A lone phenylalanine was the only aromatic residue in a largely helical site, rich in leucine and arginine, on the bacterial flagellar protein FlgN. The binder was a nanobody, numbered here sequentially, like the target, rather than by an antibody scheme. Every structure and outcome below was predicted, with no affinity measured at the bench.

Target sequence: MPDSPTLLDLFAEDIGHANQLLQLVDEEFQALERRELPVLQQLLGAKQPLMQQLERNGRARAEILREAGVSLDREGLARYARERADGAELLARGDELGELLERCQQANLRNGRIIRANQASTGSLLNILRGQDAPSLYDSRGGTASSSRQRPLSQA

Starting nanobody: EVQLQASGGGFVQPGGSLRLSCAASGSTSSIYNPGWFRQAPGKEREFVSAIMVFFLSPSYYADSVKGRFTISRDNSKNTVYLQMNSLRAEDTATYYCAPTTMSQFGFYASYWGQGTQVTVSS

Modelled complex:
């Protein structure tokens, strides 16, 4: 019967989850550029469970550090790792996960800026995103004629 | 930098509902992930809920509130809401909203506005 996961186990799991999340956010970037709206919906569904898992495991790691009486940051991890046989590996895995999460955040902010820029030039993407009942900081073109299916006048 | 202010707390009986508001001001052109945190007396601040994907708004919830709380955003008012249903005594806390970051130690915010008190008692 397995024991509760160790701090190292929790880091290893989430390095995998964060790599998967980063890949999905990069695929979202490509789908935004190509306006592949069904792909965007699929990617949203895939990202949500990864984020929930990252939050749960991050809280489990925080509880381990809290019980050891250290701060919930890299300094606290370094103190926890001091004099442990696995201390160097703990620090390396913690740094690896932190760097991956920062990359995920930067890629997500990049994608948000693209969505904002596209709102100014086309209404179609915004209408589809709003149709999912998502609140959006880029609201509002509630205005008029926001939908146009634009089929060229055919003279072909 | 966006400034976030929580409001709407109050006294409610167990099983009741409240809706908290989080108003954004300052640089509203900033892209950020809004989140709710709470702190009960004598306890550390804990994550409650967040919206972590811009424009496609998947909502994330702590296990203790899942199914009872709903986070939402009204962009026309620059406001985020926390609808809290089926309230229990253990939901009593000061609630805060803040721009939220995911770290290797969970969801976190590095700064906060004033909170709003929610008290659930018979």
């Amino acid at each position: 019967m397995p024991d509760s996961p160790t701090l190292l186990d929790l880091f290893a799991e989430d390095i995998g989850h964060a790599n998967q999340l980063l890949q999905l956010v990069d695929e979202e970037f490509q789908a935004l550029e190509r306006r592949e709206l069904p792909v965007l919906q699929q990617l949203l569904g895939a990202k949500q469970p990864l984020m929930q898992q990252l939050e749960r495991n991050g809280r489990a790691r925080a509880e381990i550090l809290r019980e050891a009486g250290v701060s919930l940051d890299r300094e606290g991890l370094a103190r926890y790792a001091r004099e442990r046989a696995d201390g160097a590996e703990l620090l390396a895995r913690g740094d690896e996960l932190g760097e991956l999460l920062e990359r995920c955040q930067q890629a997500n902010l990049r994608n948000g800026r693209i969505i904002r820029a596209n709102q100014a030039s086309t209404g179609s993407l915004l209408n589809i995103l709003r149709g999912q009942d998502a609140p959006s900081l880029y609201d509002s073109r509630g205005g008029t004629a926001s939908s146009s299916r634009q089929r060229p006048l055919s003279q072909a | 930098e966006v400034q976030l202010q929580a409001s709407g707390g109050g006294f409610v009986q167990p099983g009741g509902s409240l809706r908290l508001s989080c108003a954004a001001s300052g640089s509203t052109s900033s892209i950020y992930n809004p989140g709710w945190f709470r702190q009960a007396p004598g306890k550390e601040r804990e994550f409650v809920s967040a919206i972590m994907v811009f424009f496609l708004s998947p909502s994330y919830y702590a296990d203790s509130v899942k199914g009872r709380f709903t986070i939402s955003r009204d962009n026309s008012k620059n406001t985020v809401y926390l609808q809290m249903n089926s309230l229990r005594a253990e939901d009593t806390a000061t609630y805060y909203c803040a721009p939220t970051t995911m770290s290797q130690f969970g969801f976190y915010a590095s700064y906060w506005g004033q909170g709003t008190q929610v008290t659930v008692s018979s």

Initially, CDR3 laid Met102, Gln104 and Phe105 along a hydrophobic stretch of FlgN that included that phenylalanine, Phe11. CDR1 met target Leu109 and Arg116, CDR2 reached target Leu44 and Asn108, and the framework added salt bridges.

## Round 1

S30W/F105Q was predicted to be damaging. In CDR3, Phe105 had nestled among target Leu65, Leu72 and Leu77, a patch probably ill suited to glutamine. The nanobody docked differently, with Trp30 of CDR1 now against target Arg66 and Leu72.

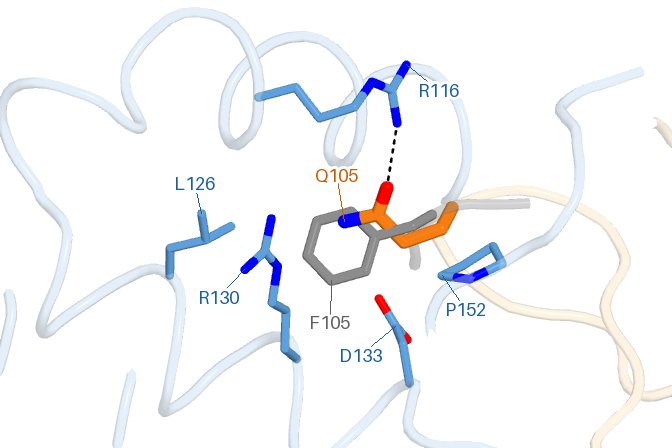
F105Q near target Arg116 and Arg130, with the old binder overlaid on the new pose (old side chain gray, new orange, target blue). Here and below, any dashes link polar atoms that lie close in one sampled model; the text counts only contacts that most of the models share.

## Round 2

With F55L/S57F in CDR2, predicted affinity fell sharply. Phe55 had only grazed target Ile115 and Leu129, and Ser57 had no stable partner, so the contacts did not explain why the variant could not be placed reliably.

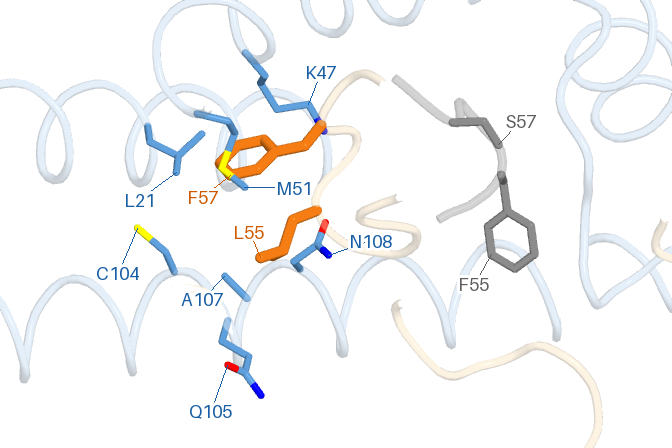
F55L/S57F on the parent pose, near target Lys47, Met51 and Asn108.

## Round 3

The S57R/F105L/G106E variant was predicted to bind far more weakly, and no convincing complex emerged. Binder Gly106 had lain beside target Gly58 and Arg59, perhaps leaving no room for glutamate, although the three mutations could not be separated.

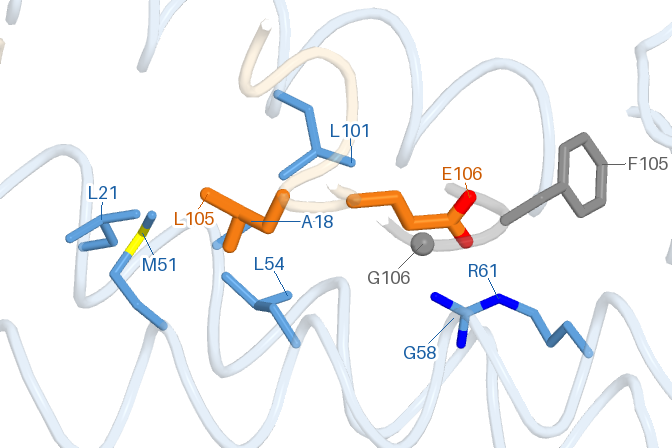
F105L/G106E on the parent pose, near target Leu54, Gly58 and Arg61.

## Round 4

N33D/F54D/F105R reduced predicted binding. Two aromatic rings that had packed against FlgN gave way to charges, and the nanobody reoriented. Its residue 54 left target Asn108, Leu109 and Gly112 for a salt bridge with Arg61, while its residue 105 abandoned the leucine patch.

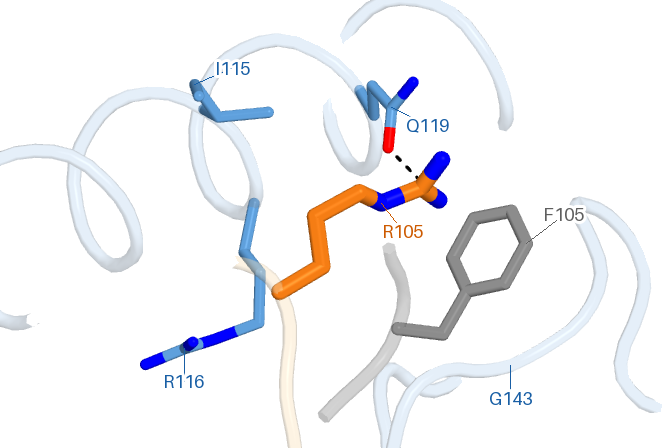
F105R near target Ile115, Arg116 and Gln119, with the old binder overlaid on the new pose.

## Round 5

Predicted affinity was lower for S29M/I51V/S103A. Binder residue 29 lost its backbone hydrogen bond to target Arg116, while Val51 stayed out of contact and Ala103 still brushed target Leu101. The pose shifted, separating binder Gln104 from target Phe11, and new backbone bonds from binder Phe55 apparently did not compensate.

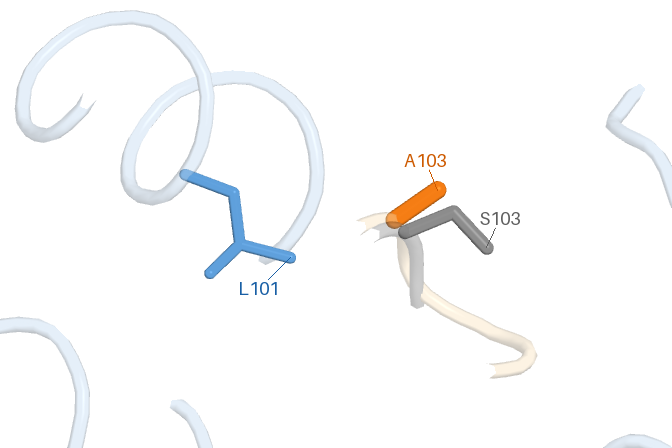
S103A beside target Leu101.

## Round 6

N33Q/F105S was predicted to be severely damaging and left the docking uncertain. Binder Asn33 had scarcely reached target Asn108, so removing the Phe105 ring from the target's leucine patch seemed the likelier cause.

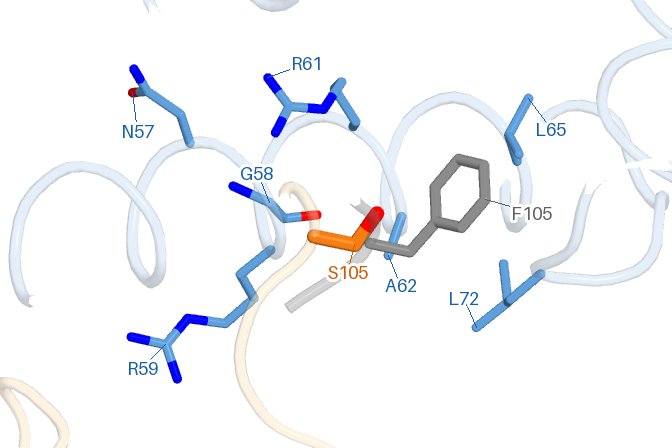
F105S on the parent pose, near target Ala62, Leu65 and Leu72.

## Round 7

Predicted binding was greatly reduced by I31L/Q104D, with no dependable pose. Binder Ile31 had rested on target Leu109 and Arg116. Gln104 had lain against target Phe11 and Leu97 and hydrogen-bonded to the Gly94 backbone, and burying a carboxylate there would probably be costly.

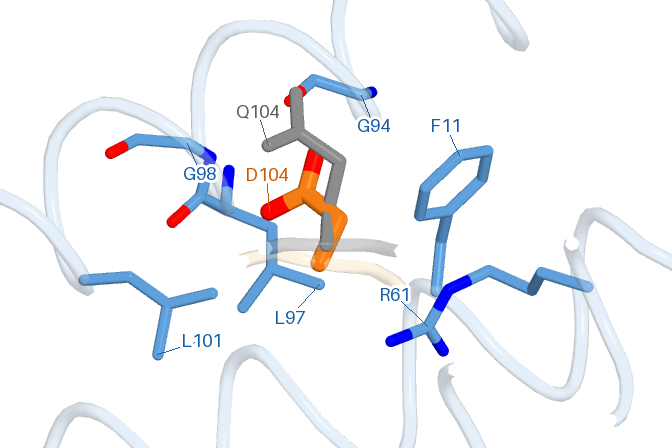
Q104D on the parent pose, near target Phe11, Gly94 and Leu97.

## Round 8

S29D/S103G/Q104W raised predicted affinity, and this variant became the parent sequence. Trp104 preserved the glutamine's packing and hydrogen bonds while also pressing against target Arg74, Leu77 and Gly94. Binder Asp29 lost the backbone bond to target Arg116, and Gly103 remained marginal. Fuller occupation of the Phe11 pocket was the plausible explanation, though the tryptophan was not tested alone.

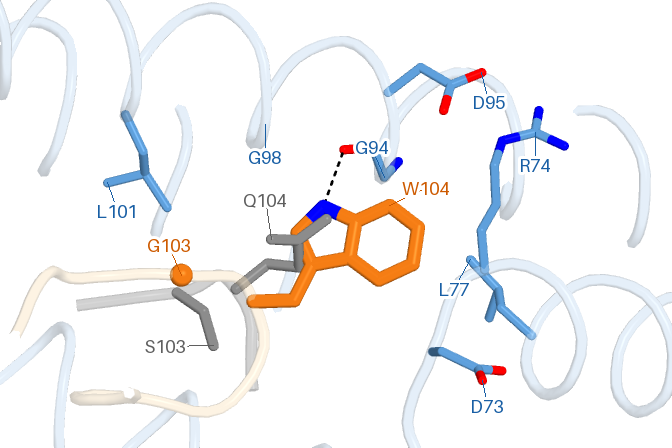
Q104W/S103G among target Arg74, Leu77, Gly94 and Leu101.

## Round 9

D29L/S59T was predicted to be tolerated, without benefit, and was not kept. Both binder positions were peripheral: residue 29 gave up a faint contact with target Arg116, and Thr59 skimmed target Gln48 as serine had.

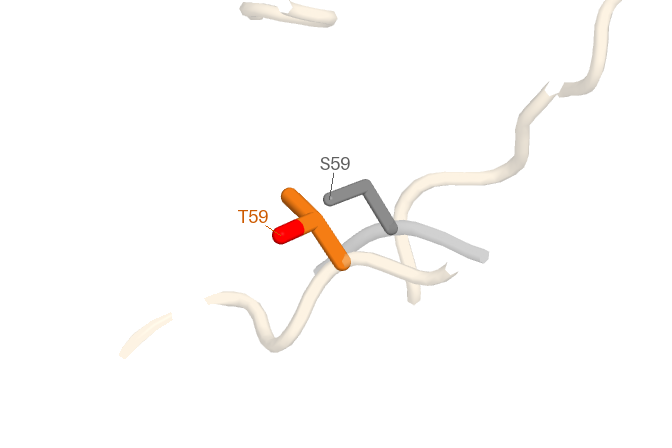
S59T, with no target residue near enough to draw.

## Round 10

S30G/F54L/L56F left predicted binding essentially unchanged, so the parent sequence stood. Binder residues 30 and 54 had only glancing contacts by now. Residue 56 withdrew from target Glu28 and Leu44, but binder Pro58 settled onto that leucine, possibly offsetting the loss.

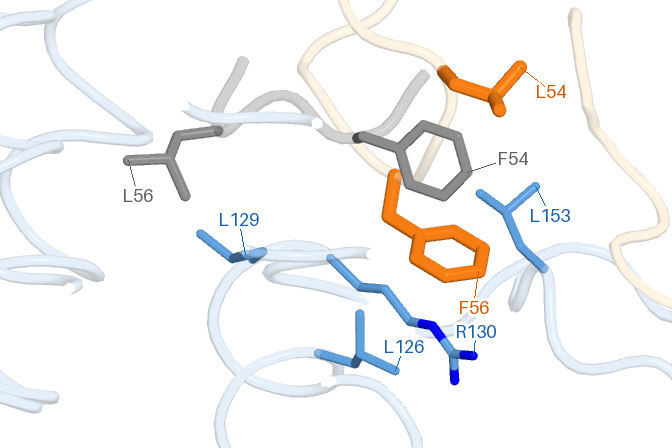
L56F/F54L near target Leu126 and Leu129, with the old binder overlaid on the new pose.

## Round 11

Predicted affinity fell steeply with F54Y/G106R, and no reliable complex formed. The tyrosine added only a hydroxyl at a lightly engaged position. Arginine seemed harder to accommodate, since binder Gly106 had sat close to the target helix at Leu54, Glu55 and Gly58.

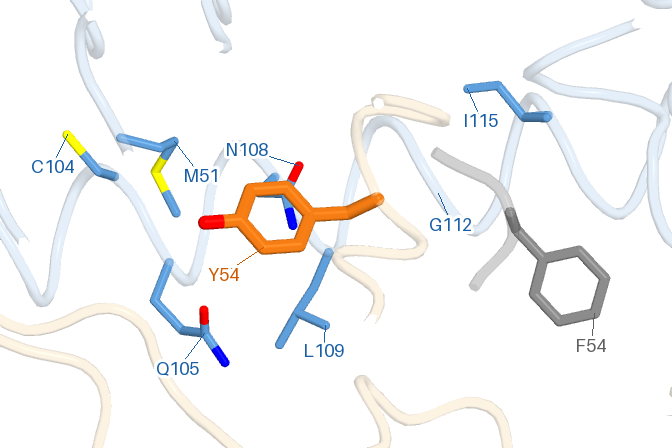
F54Y on the parent pose, near target Asn108, Gly112 and Ile115.

## Round 12

F54S/P58S was predicted to be advantageous and was carried forward. Neither CDR2 serine made more than light contact, but other binder residues gained: Asn33 hydrogen-bonded to target Gln105, the Val53 backbone bonded to target Asn108, and Phe55 met target Leu40. Shedding a bulky ring and a rigid proline may have let the loop settle.

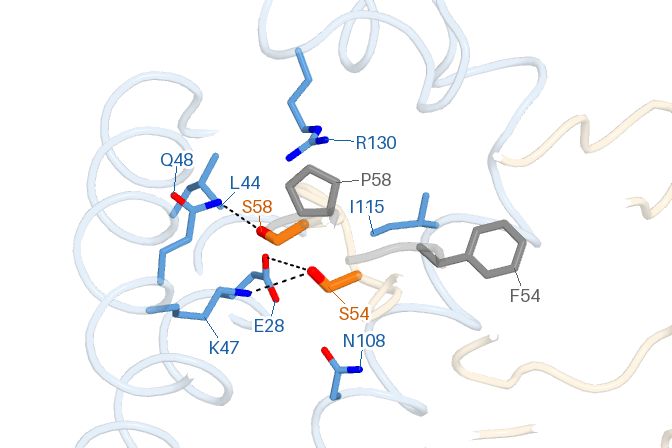
F54S/P58S near target Glu28, Leu44 and Lys47, with the old binder overlaid on the new pose.

## Round 13

With L56H/F105W, the nanobody was predicted to bind much more weakly. His56 lost the leucine's packing against target Gln41 and Leu44. Where Phe105 had covered target Arg61, Ala62, Leu65 and Leu72, tryptophan held only Leu72, and neighbouring Trp104 lost its bond to target Gly94. The indole may have been too large for position 105.

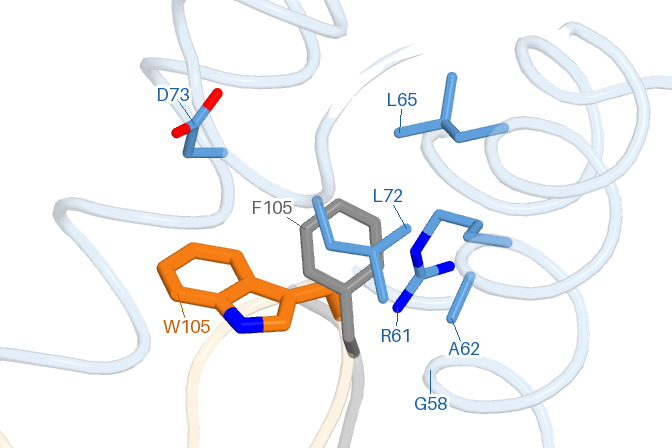
F105W beside target Arg61, Ala62, Leu65 and Leu72.

## Round 14

Predicted affinity held roughly level with V53L/F55Y/W104F, which was not adopted. Binder Tyr55 kept the same leucine partners, while residue 53 lost its backbone bond to target Asn108. Phe104 still lay against target Phe11 and Leu97, suggesting that a smaller aromatic could serve in that pocket.

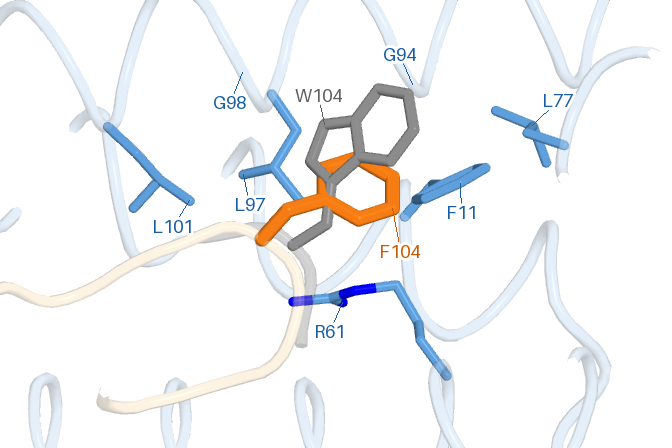
W104F among target Phe11, Arg61, Gly94 and Leu97.

## Round 15

S30E/S54N/F105L made little difference to predicted binding, and the parent sequence was retained. Binder Leu105 maintained packing with target Arg61, Ala62 and Leu72, though not Leu65, so a ring appeared dispensable there. Binder Asn54 made only light contacts, and Glu30 lost a backbone bond to target Arg116.

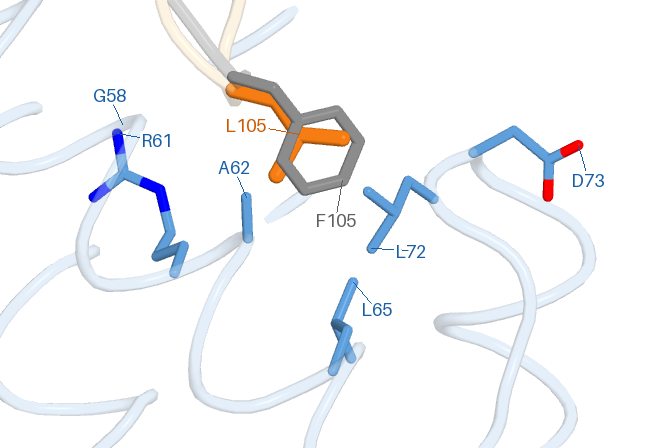
F105L beside target Arg61, Ala62 and Leu72.

## Round 16

The F55G/L56G/F105L variant was predicted to bind more tightly and became the parent sequence. CDR2 surrendered its packing against target Leu32, Leu37, Leu40 and Leu44. In exchange, binder Ser54 hydrogen-bonded to target Asn108, and the backbones of Gly55 and Ser59 bonded to target Glu28 and Gln48, respectively. Leu105 sat as it had in the previous round, hinting that the gain came from flexible glycines letting the loop approach closely.

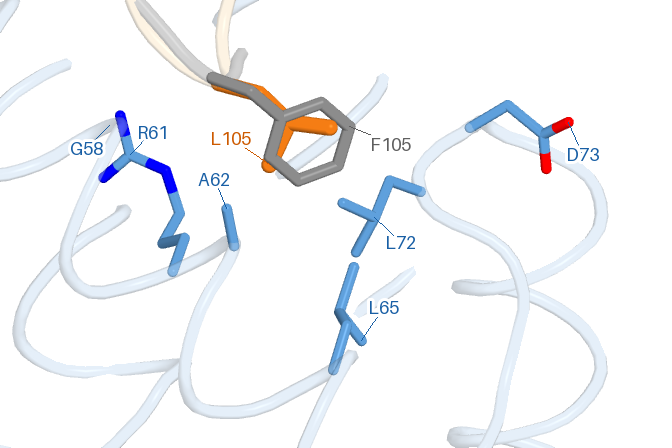
F105L with target Arg61, Ala62, Leu65 and Leu72.

## Round 17

Predicted affinity was far lower after S59R/T101L/G106D. The nanobody adopted another orientation, with its Leu101 against target Met51, Gln52 and Glu55. Arg59 lost the backbone bond to target Gln48, and Asp106 found no lasting partner. As in rounds 3 and 11, a charged replacement for binder Gly106 may have dislodged CDR3.

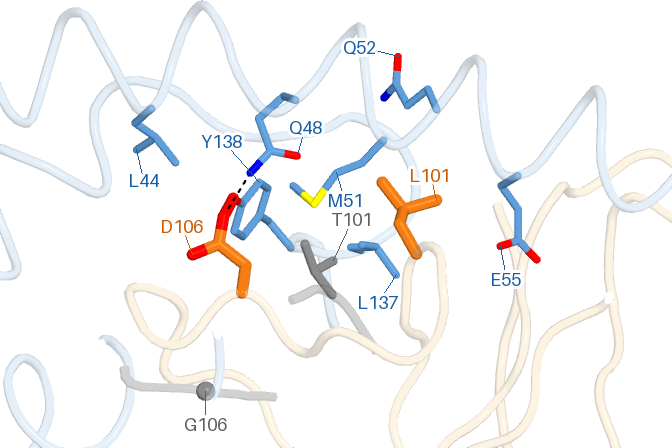
T101L/G106D near target Met51, Gln52 and Glu55, with the old binder overlaid on the new pose.

## The resulting nanobody

The best design came from round 16. It carried S29D/F54S/F55G/L56G/P58S/S103G/Q104W/F105L and was predicted to bind far more tightly than the starting nanobody, through a confidently modelled interface.

Final sequence: EVQLQASGGGFVQPGGSLRLSCAASGSTDSIYNPGWFRQAPGKEREFVSAIMVSGGSSSYYADSVKGRFTISRDNSKNTVYLQMNSLRAEDTATYYCAPTTMGWLGFYASYWGQGTQVTVSS

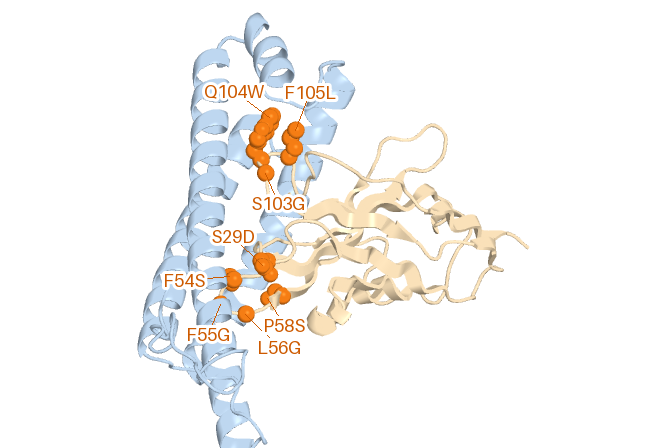
The whole final complex, with FlgN pale blue, the nanobody pale orange and the mutated side chains as orange spheres.

## What FlgN asked of a binder

The predictions favored a hydrophobic CDR3, with Met102 against target Met51 and Leu54, an aromatic at 104 against target Phe11 and Leu97, and leucine or phenylalanine at 105 against target Ala62 and Leu72. In CDR2 they favored small residues at 54 to 56, allowing hydrogen bonds to target Glu28, Lys47 and Asn108. Binder Ile31 packed between target Leu109 and Arg116, while framework Glu44 and Asp63 paired with target arginines.

The predictions argued against aspartate at binder position 104, polar residues or tryptophan at 105, and charged side chains in place of Gly106. Each came with other mutations, so these remained inferences, best supported at 105 and 106, where the losses recurred.